Q: The target is an ester cyclase from Gammaproteobacteria.

Target sequence: MPTNEEIVREACHVIWTEGQTDKVADYYAEDFQADYPMTNWGEGLEGVRNLAKEVRIGLPDYREEIKLLLDSGDYIIVELLIHGTHTGPLGNMPPTGKAVSFRDVTILKLRNGKIIEQRGLSDHLSLFQQLGVTAIPPAS

Starting binder: GKKRFRKFWNAEALKFLFKVQYPEADDDEIDEFIDALEDADGDSEEAQEIMENFSEKMAEKRRRRRQ

In silico complex, binder last:
């Protein structure tokens, strides 16, 4: 039986890095809920599938690098560095051709071997600045 | 209404991000700009033209404020 840490690492790889969106139900519960202030996760499993597809439309080489993972029983805390090249439309942003990387810090709650809740923050301002739409140069 | 192409950023996030990038824009200008990008519906050439036109308009506003 996989640990909660193993489930989260596998979801990060299979769903988000490899883009196997047909396998979302293997990792996420039917009653899954997300709480991100700026990212549109939609509703339930279909929301996860749609978001994973949307990020790969904009960033076909989208991948997640785990920088830190803390196992706190039912809660797994992850710091991700997300990578991609903006060669397709990302939401309303037409492709810029820019290689980007940005952080996401997220807390996942699991129950019965499934992710039931995910709350977090992505560095959307850094992402937006790297896409080259700025009156002020990016800090990097 | 039809589904919008705010599928990655939620509705308020996109407006906030563009207001940070273009502080000279008022709320109506940002709303119209975002609506135009949504209406382009993935047409990259149309969306690029919309982005370039808005960027130039905002640069002109920025220049006038400094004078």
């Amino acid at each position: 039986m996989p640990t909660n840490e193993e489930i989260v690492r596998e979801a990060c790889h299979v769903i988000w890095t490899e883009g196997q969106t047909d396998k979302v139900a293997d990792y996420y519960a039917e009653d899954f809920q997300a709480d991100y202030p700026m990212t549109n996760w939609g509703e339930g499993l279909e929301g996860v599938r749609n978001l994973a597809k949307e990020v790969r439309i904009g960033l076909p080489d989208y991948r997640e690098e785990i920088k830190l993972l803390l196992d706190s029983g039912d809660y797994i805390i992850v710091e991700l560095l997300i990578h991609g090249t903006h060669t397709g439309p990302l939401g309303n942003m037409p492709p810029t051709g820019k290689a980007v990387s940005f952080r996401d810090v997220t807390i996942l709650k699991l129950r019965n071997g499934k992710i039931i809740e995910q709350r977090g923050l992505s560095d959307h301002l850094s992402l937006f600045q790297q896409l080259g739409v700025t009156a002020i140069p990016p800090a990097s | 209404g039809k589904k919008r192409f705010r599928k990655f950023w939620n509705a308020e996030a996109l407006k906030f991000l563009f207001k940070v990038q273009y502080p000279e824009a008022d709320d109506d200008e940002i709303d119209e700009f975002i609506d135009a990008l949504e209406d382009a519906d993935g047409d990259s050439e149309e969306a690029q033209e919309i982005m370039e036109n808005f960027s130039e308009k905002m640069a002109e506003k920025r220049r006038r404020r400094r004078q």

A: Every structure and binding outcome here is a computed prediction, not a measurement.

Q: The first step is N10K+D41E+S55Q in the binder. N10 hydrogen-bonds to the backbone of target P37 and M38, while D41 and S55 have no steady contact. Would predicted binding remain the same?

A: No, it would increase, making this the incumbent. K10 keeps the backbone bond to target M38, bonds to the Y36 backbone and lies along T39 and N40. Q55 reaches the backbone of target G132, while E41 makes no steady contact. The longer side chains at 10 and 55 may both help.

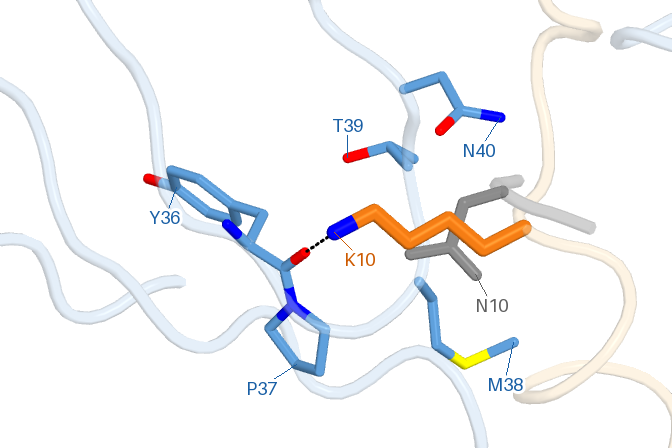
N10K beside target Y36 through N40, with the old side chain gray, the new one orange and target residues blue. Only one of the repeated predictions is pictured each time, with dashes for its possible hydrogen bonds; only those that persist from model to model count as bonds in the text.

Q: L17 rests against target M38, L125, F128 and T134, and L37 against target N92. Is predicted binding lost with L17M+L37I?

A: Yes, it declines, so the incumbent stays. I37 still meets target N92, but M17 loses T134, and binder R6 and W9 lose contacts with target N40. Leucine's shape may fit better at either site.

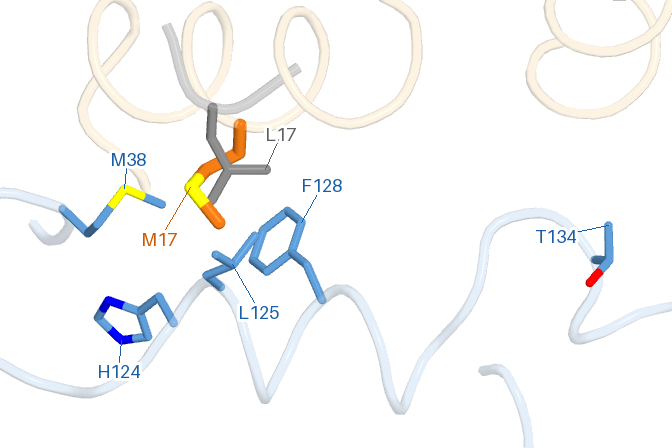
L17M with target M38, H124, L125, F128 and T134.

Q: K10 runs along target Y36 and M38 through N40, L37 meets target N92, and S44 grazes target P89, P94 and P95. Does K10N+L37V+S44M render the binder less effective in the model?

A: Yes, less effective, and it is set aside. M44 settles against those prolines and V37 keeps N92, but N10 gives up target Y36, T39 and N40. That fits a benefit from lysine, though the reversal is not tested alone.

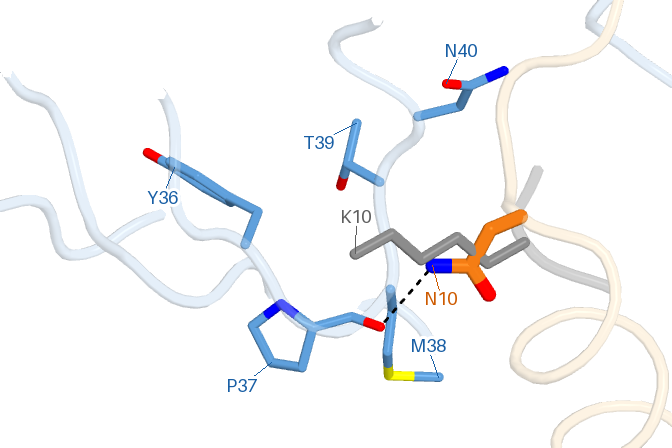
K10N with target Y36 through N40.

Q: K7 bonds through its backbone to target N40, and F18 lies against target M93, F128, V133 and T134. Might K7E+F18M make a weaker binder in the predictions?

A: Yes, far weaker, and it is dropped. No reliable pose emerges. Losing the ring from a hydrophobic patch could be responsible, as could reversing the charge near target N40.

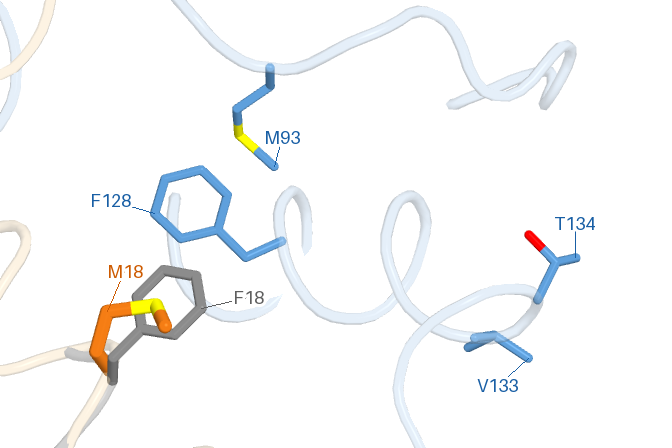
F18M with target M93, F128, V133 and T134.

Q: A47 sits against target P94, and R62 brushes target I136. Summarise the predicted consequence of A47E+R62Q.

A: Reduced binding, so the incumbent stands. The binder's placement becomes uncertain. A larger, charged glutamate may fit poorly against proline, but R62Q could also contribute.

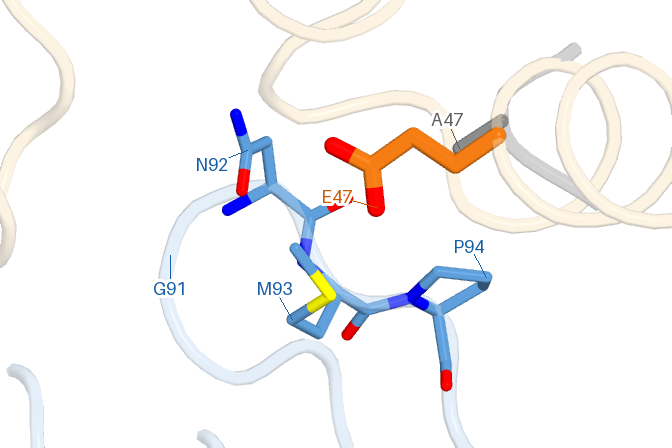
A47E laid onto the earlier pose, with target G91 through P94.

Q: Y22 touches target T134 and bonds to the A135 backbone, while A47 meets target P94. Classify the predicted effect of Y22F+A47G: enhancing, neutral or detrimental?

A: Enhancing, and both replacements carry forward. F22 gives up the hydrogen bond but lies against target V133, T134 and A135. G47 only skims target P94, while binder L37 gains contact with it and Q48 bonds to the target P95 backbone. Removing the hydroxyl and methyl groups may let these surfaces settle together.

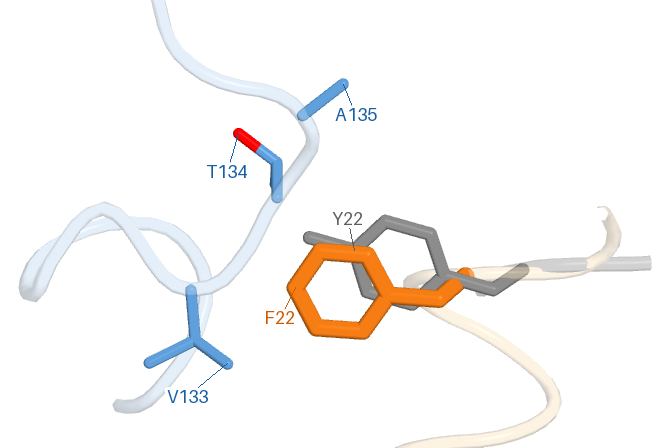
Y22F with target V133, T134 and A135.

Q: W9 nestles among target M38, T39, L90, M93, H124 and F128, bonding to the L90 backbone. A13 touches target M38, and E56 has no steady partner. With W9H+A13R+E56L, would predicted binding remain the same?

A: No, it would fall sharply, so the incumbent stays. The binder adopts a different pose, with neither H9 nor L56 in steady contact. R13 forms a salt bridge with target E79 but sits near the like-charged R103. Histidine probably cannot fill tryptophan's site, and arginine may not fit alanine's.

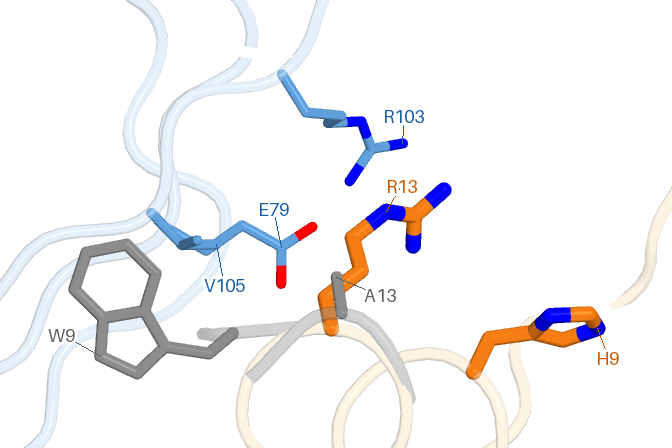
W9H+A13R with the old binder laid onto the new pose, near target E79, R103 and V105.

Q: A13 meets target M38, Q21 touches target L125 and bonds to the V133 backbone, and L37 contacts target N92 and P94. Is predicted binding lost with A13L+Q21T+L37H?

A: Yes, it declines steeply, and none is kept. With no dependable pose the cause is unclear, though a second setback with a larger residue at 13 suggests limited room beside target M38.

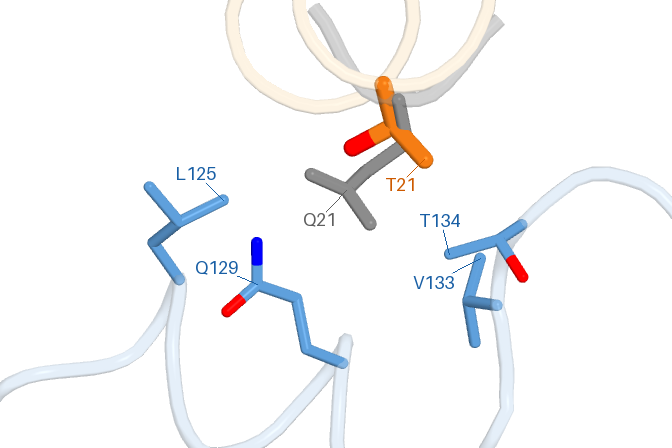
Q21T laid onto the earlier pose, with target L125, Q129, V133 and T134.

Q: L37 contacts target N92 and P94, G42 has no steady partner, and S44 rests on target P95. Does L37I+G42A+S44G render the binder less effective in the model?

A: Yes, less effective, and it is discarded. I37 loses target P94, G44 only brushes P94 and P95, and A42 grazes P89. Binder L17 gains target L125, but thinner contact along the proline-rich loop may outweigh that.

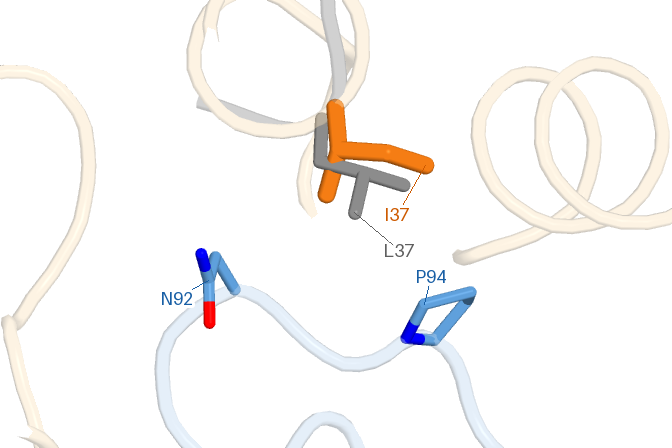
L37I with target N92 and P94.

Q: Q21 touches target L125 and bonds to the V133 backbone, and S44 meets target P95. Might Q21L+S44D make a weaker binder in the predictions?

A: Yes, much weaker, so the incumbent remains. The model finds no convincing arrangement. Aspartate may be poorly accommodated against the target's prolines, but this step cannot separate the replacements.

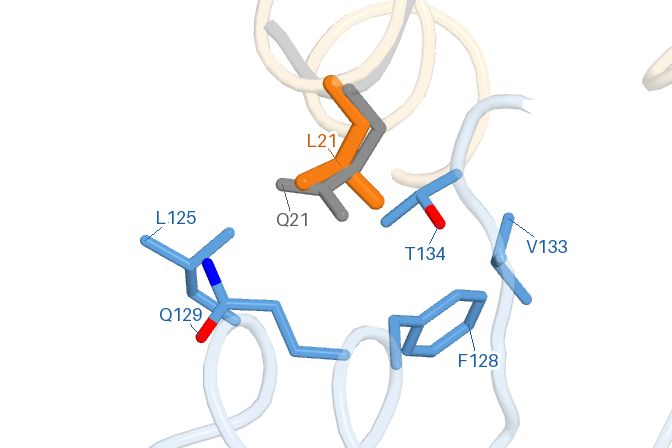
Q21L laid onto the earlier pose, with target L125, F128, Q129, V133 and T134.

Q: F8 sits among target T39, L51, E54, V55, L90 and G91, pairing backbones with N40. Q21 still meets target L125 and V133. Summarise the predicted consequence of F8L+Q21S.

A: Greatly reduced binding, and both are dropped. No trustworthy pose remains. Leucine may underfill the ring's pocket, and serine may be too short to reach target L125.

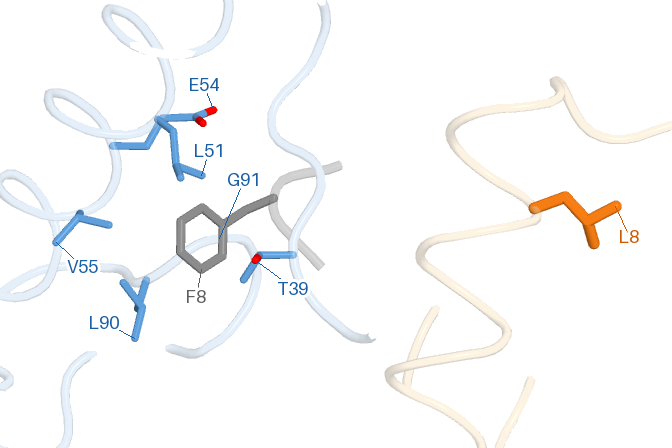
F8L laid onto the earlier pose, with target T39, L51, E54, V55, L90 and G91.

Q: F18 covers target M93, F128 and V133, while E56 has no steady contact. How would you classify the predicted effect of F18I+E56R?

A: Detrimental, so the incumbent stands. Neither new residue holds a contact, and binder L14, L17 and Q21 lose target M38, H124 and L125 respectively, despite gains elsewhere. Isoleucine seems to lack the ring's reach.

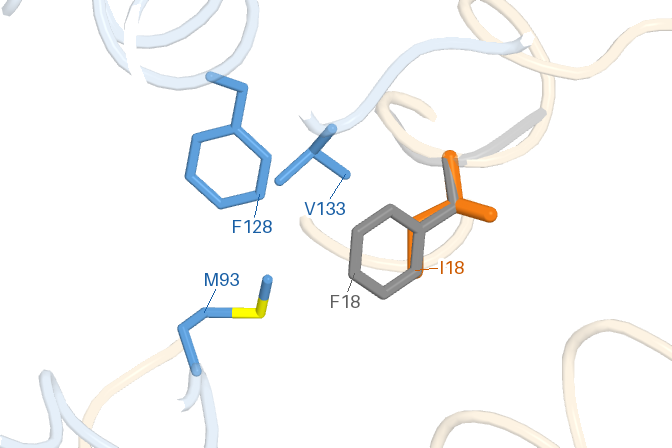
F18I with target M93, F128 and V133.

Q: F8 fills its pocket by target L51, V55 and L90, L14 touches target M38 and F128, and E56 has no steady partner. With F8Q+L14Y+E56K, would predicted binding remain the same?

A: No, it would drop sharply, and the variant is set aside. Its pose is unresolved. Polar glutamine in a largely hydrophobic pocket is a plausible cause, as is tyrosine's bulk at 14.

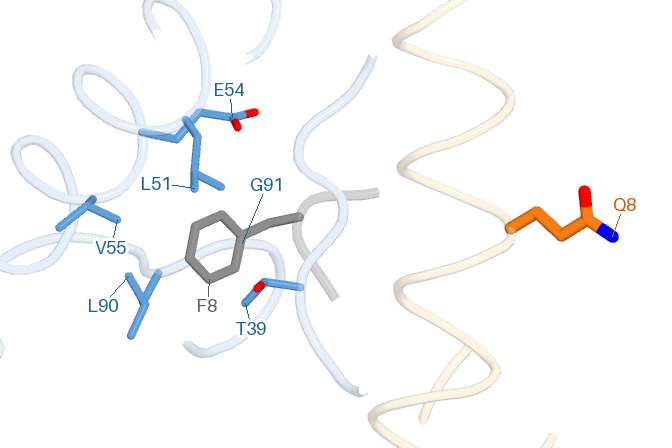
F8Q laid onto the earlier pose, with target T39, L51, E54, V55, L90 and G91.

Q: F8 occupies that same pocket, and I34 grazes target N92. Is predicted binding lost with F8W+I34D?

A: Yes, it declines heavily, leaving the incumbent in place. The binder has no credible placement. Tryptophan may overfill the pocket, or aspartate may destabilise the binder's second helix.

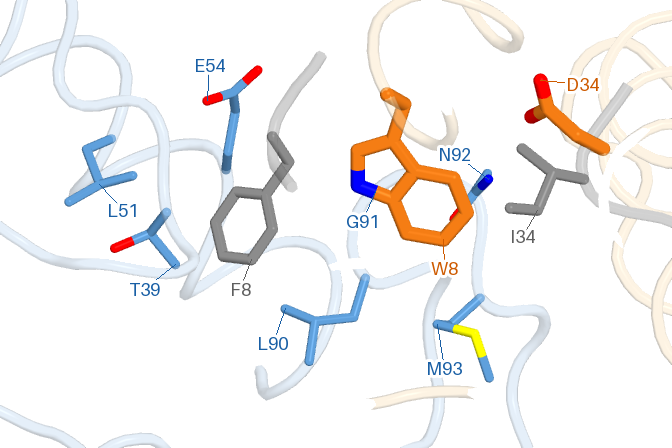
F8W+I34D laid onto the earlier pose, with target T39, L51, E54, L90, G91, N92 and M93.

Q: W9 spans target M38, T39, L90, M93, H124 and F128, and Q21 meets target L125 and V133. Does W9Y+Q21K render the binder less effective in the model?

A: Yes, far less effective, and neither is kept. No firm pose appears. Tyrosine may not reproduce tryptophan's broad surface and bond to target L90, while lysine brings charge to a hydrophobic patch.

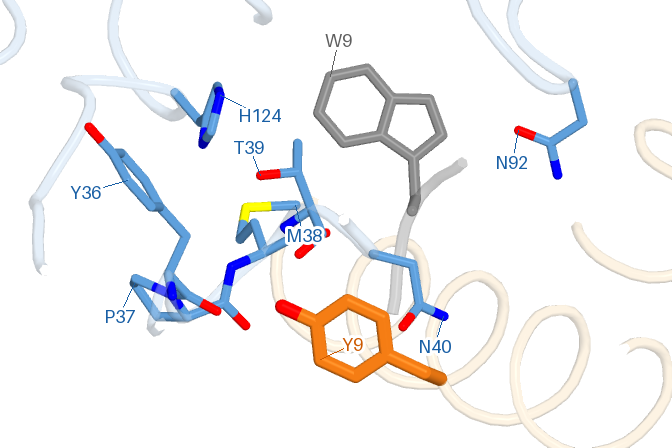
W9Y laid onto the earlier pose, with target Y36 through N40, N92 and H124.

Q: L14 touches target M38 and F128, binder E38 rests against target N92, and E56 has no steady contact. Might L14Q+E38D+E56K make a weaker binder in the predictions?

A: Not weaker; stronger, in fact, and this becomes the incumbent. Q14 and D38 both hydrogen-bond to target N92, Q14 keeps F128, and K56 brushes I136. Giving the asparagine polar partners plausibly helps, though no replacement is isolated.

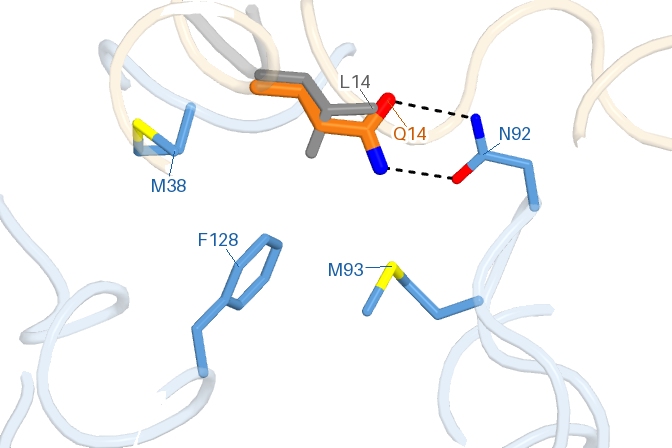
L14Q with target M38, N92, M93 and F128.

Q: Q21 contacts target L125 and V133, with hydrogen bonds to V133 and T134. Q48 touches target P94 and bonds to the P95 backbone. Summarise the predicted consequence of Q21L+Q48A.

A: Enhanced binding, and both carry forward. Those hydrogen bonds disappear and A48 only skims target P94, but L21 lies against target L125, F128 and V133, a patch that should suit leucine. This points to S44D in the earlier Q21L setback, although the surrounding binder also differs.

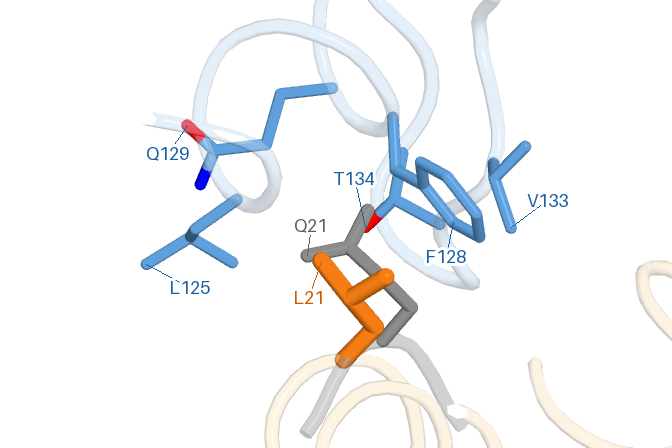
Q21L with target L125, F128, Q129, V133 and T134.

Q: I34 grazes target N92, E41 target P89 and G91, and R62 target T134 through I136. How would you classify the predicted effect of I34M+E41D+R62M?

A: Detrimental, so the incumbent stays. M34 still grazes target N92, D41 has no steady contact, and M62 brushes only A135. Such light contacts do not readily explain the decline.

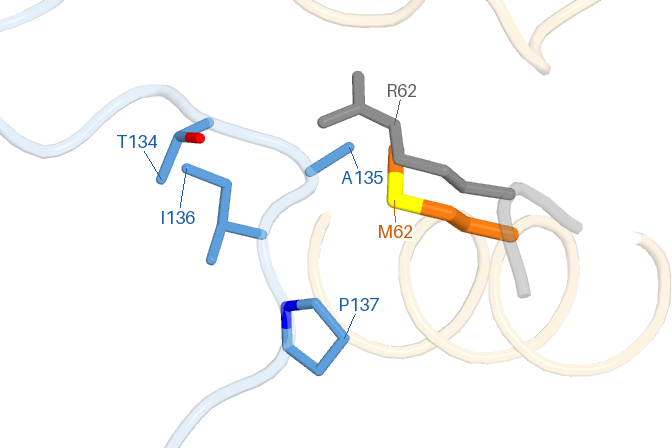
R62M with target T134 through P137.

Q: Which design is best overall?

A: The one reached with Q21L+Q48A, predicted to bind far better than the start, with a confidently modelled interface. It carries N10K+L14Q+Q21L+Y22F+E38D+D41E+A47G+Q48A+S55Q+E56K.

Final binder: GKKRFRKFWKAEAQKFLFKVLFPEADDDEIDEFIDALDDAEGDSEEGAEIMENFQKKMAEKRRRRRQ

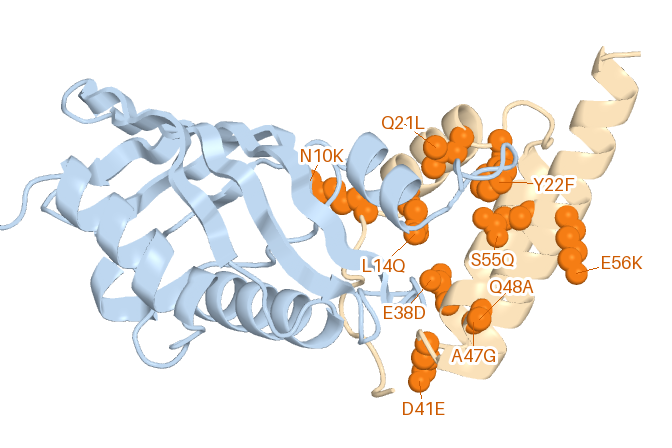
The whole final complex, with the target pale blue, the binder pale orange and side chains that differ from the start as orange spheres.

Q: What does this target want from a binder?

A: The predictions favor a loop that pairs backbones with target M38 and N40, anchored by F8 near target L51, V55 and L90 and by W9 between target L90, M93, H124 and F128. Lysine at 10 extends that contact, and a small A13 fits beside target M38.

They also favor hydrophobic L17, F18, L21 and F22, along with binder M51, across the target surface formed by M93, L125, F128 and V133. At the edges, Q14 and D38 offer hydrogen bonds to target N92, and Q55 to the backbone of target G132 and T134. Binder L37 and small, uncharged residues at 44, 47 and 48 suit the target's N92 to P95 loop.

They disfavor replacing the rings at 8, 9 and 18, enlarging 13, or placing acids at 44 and 47. Because every step combines replacements, these single-position preferences remain inferences.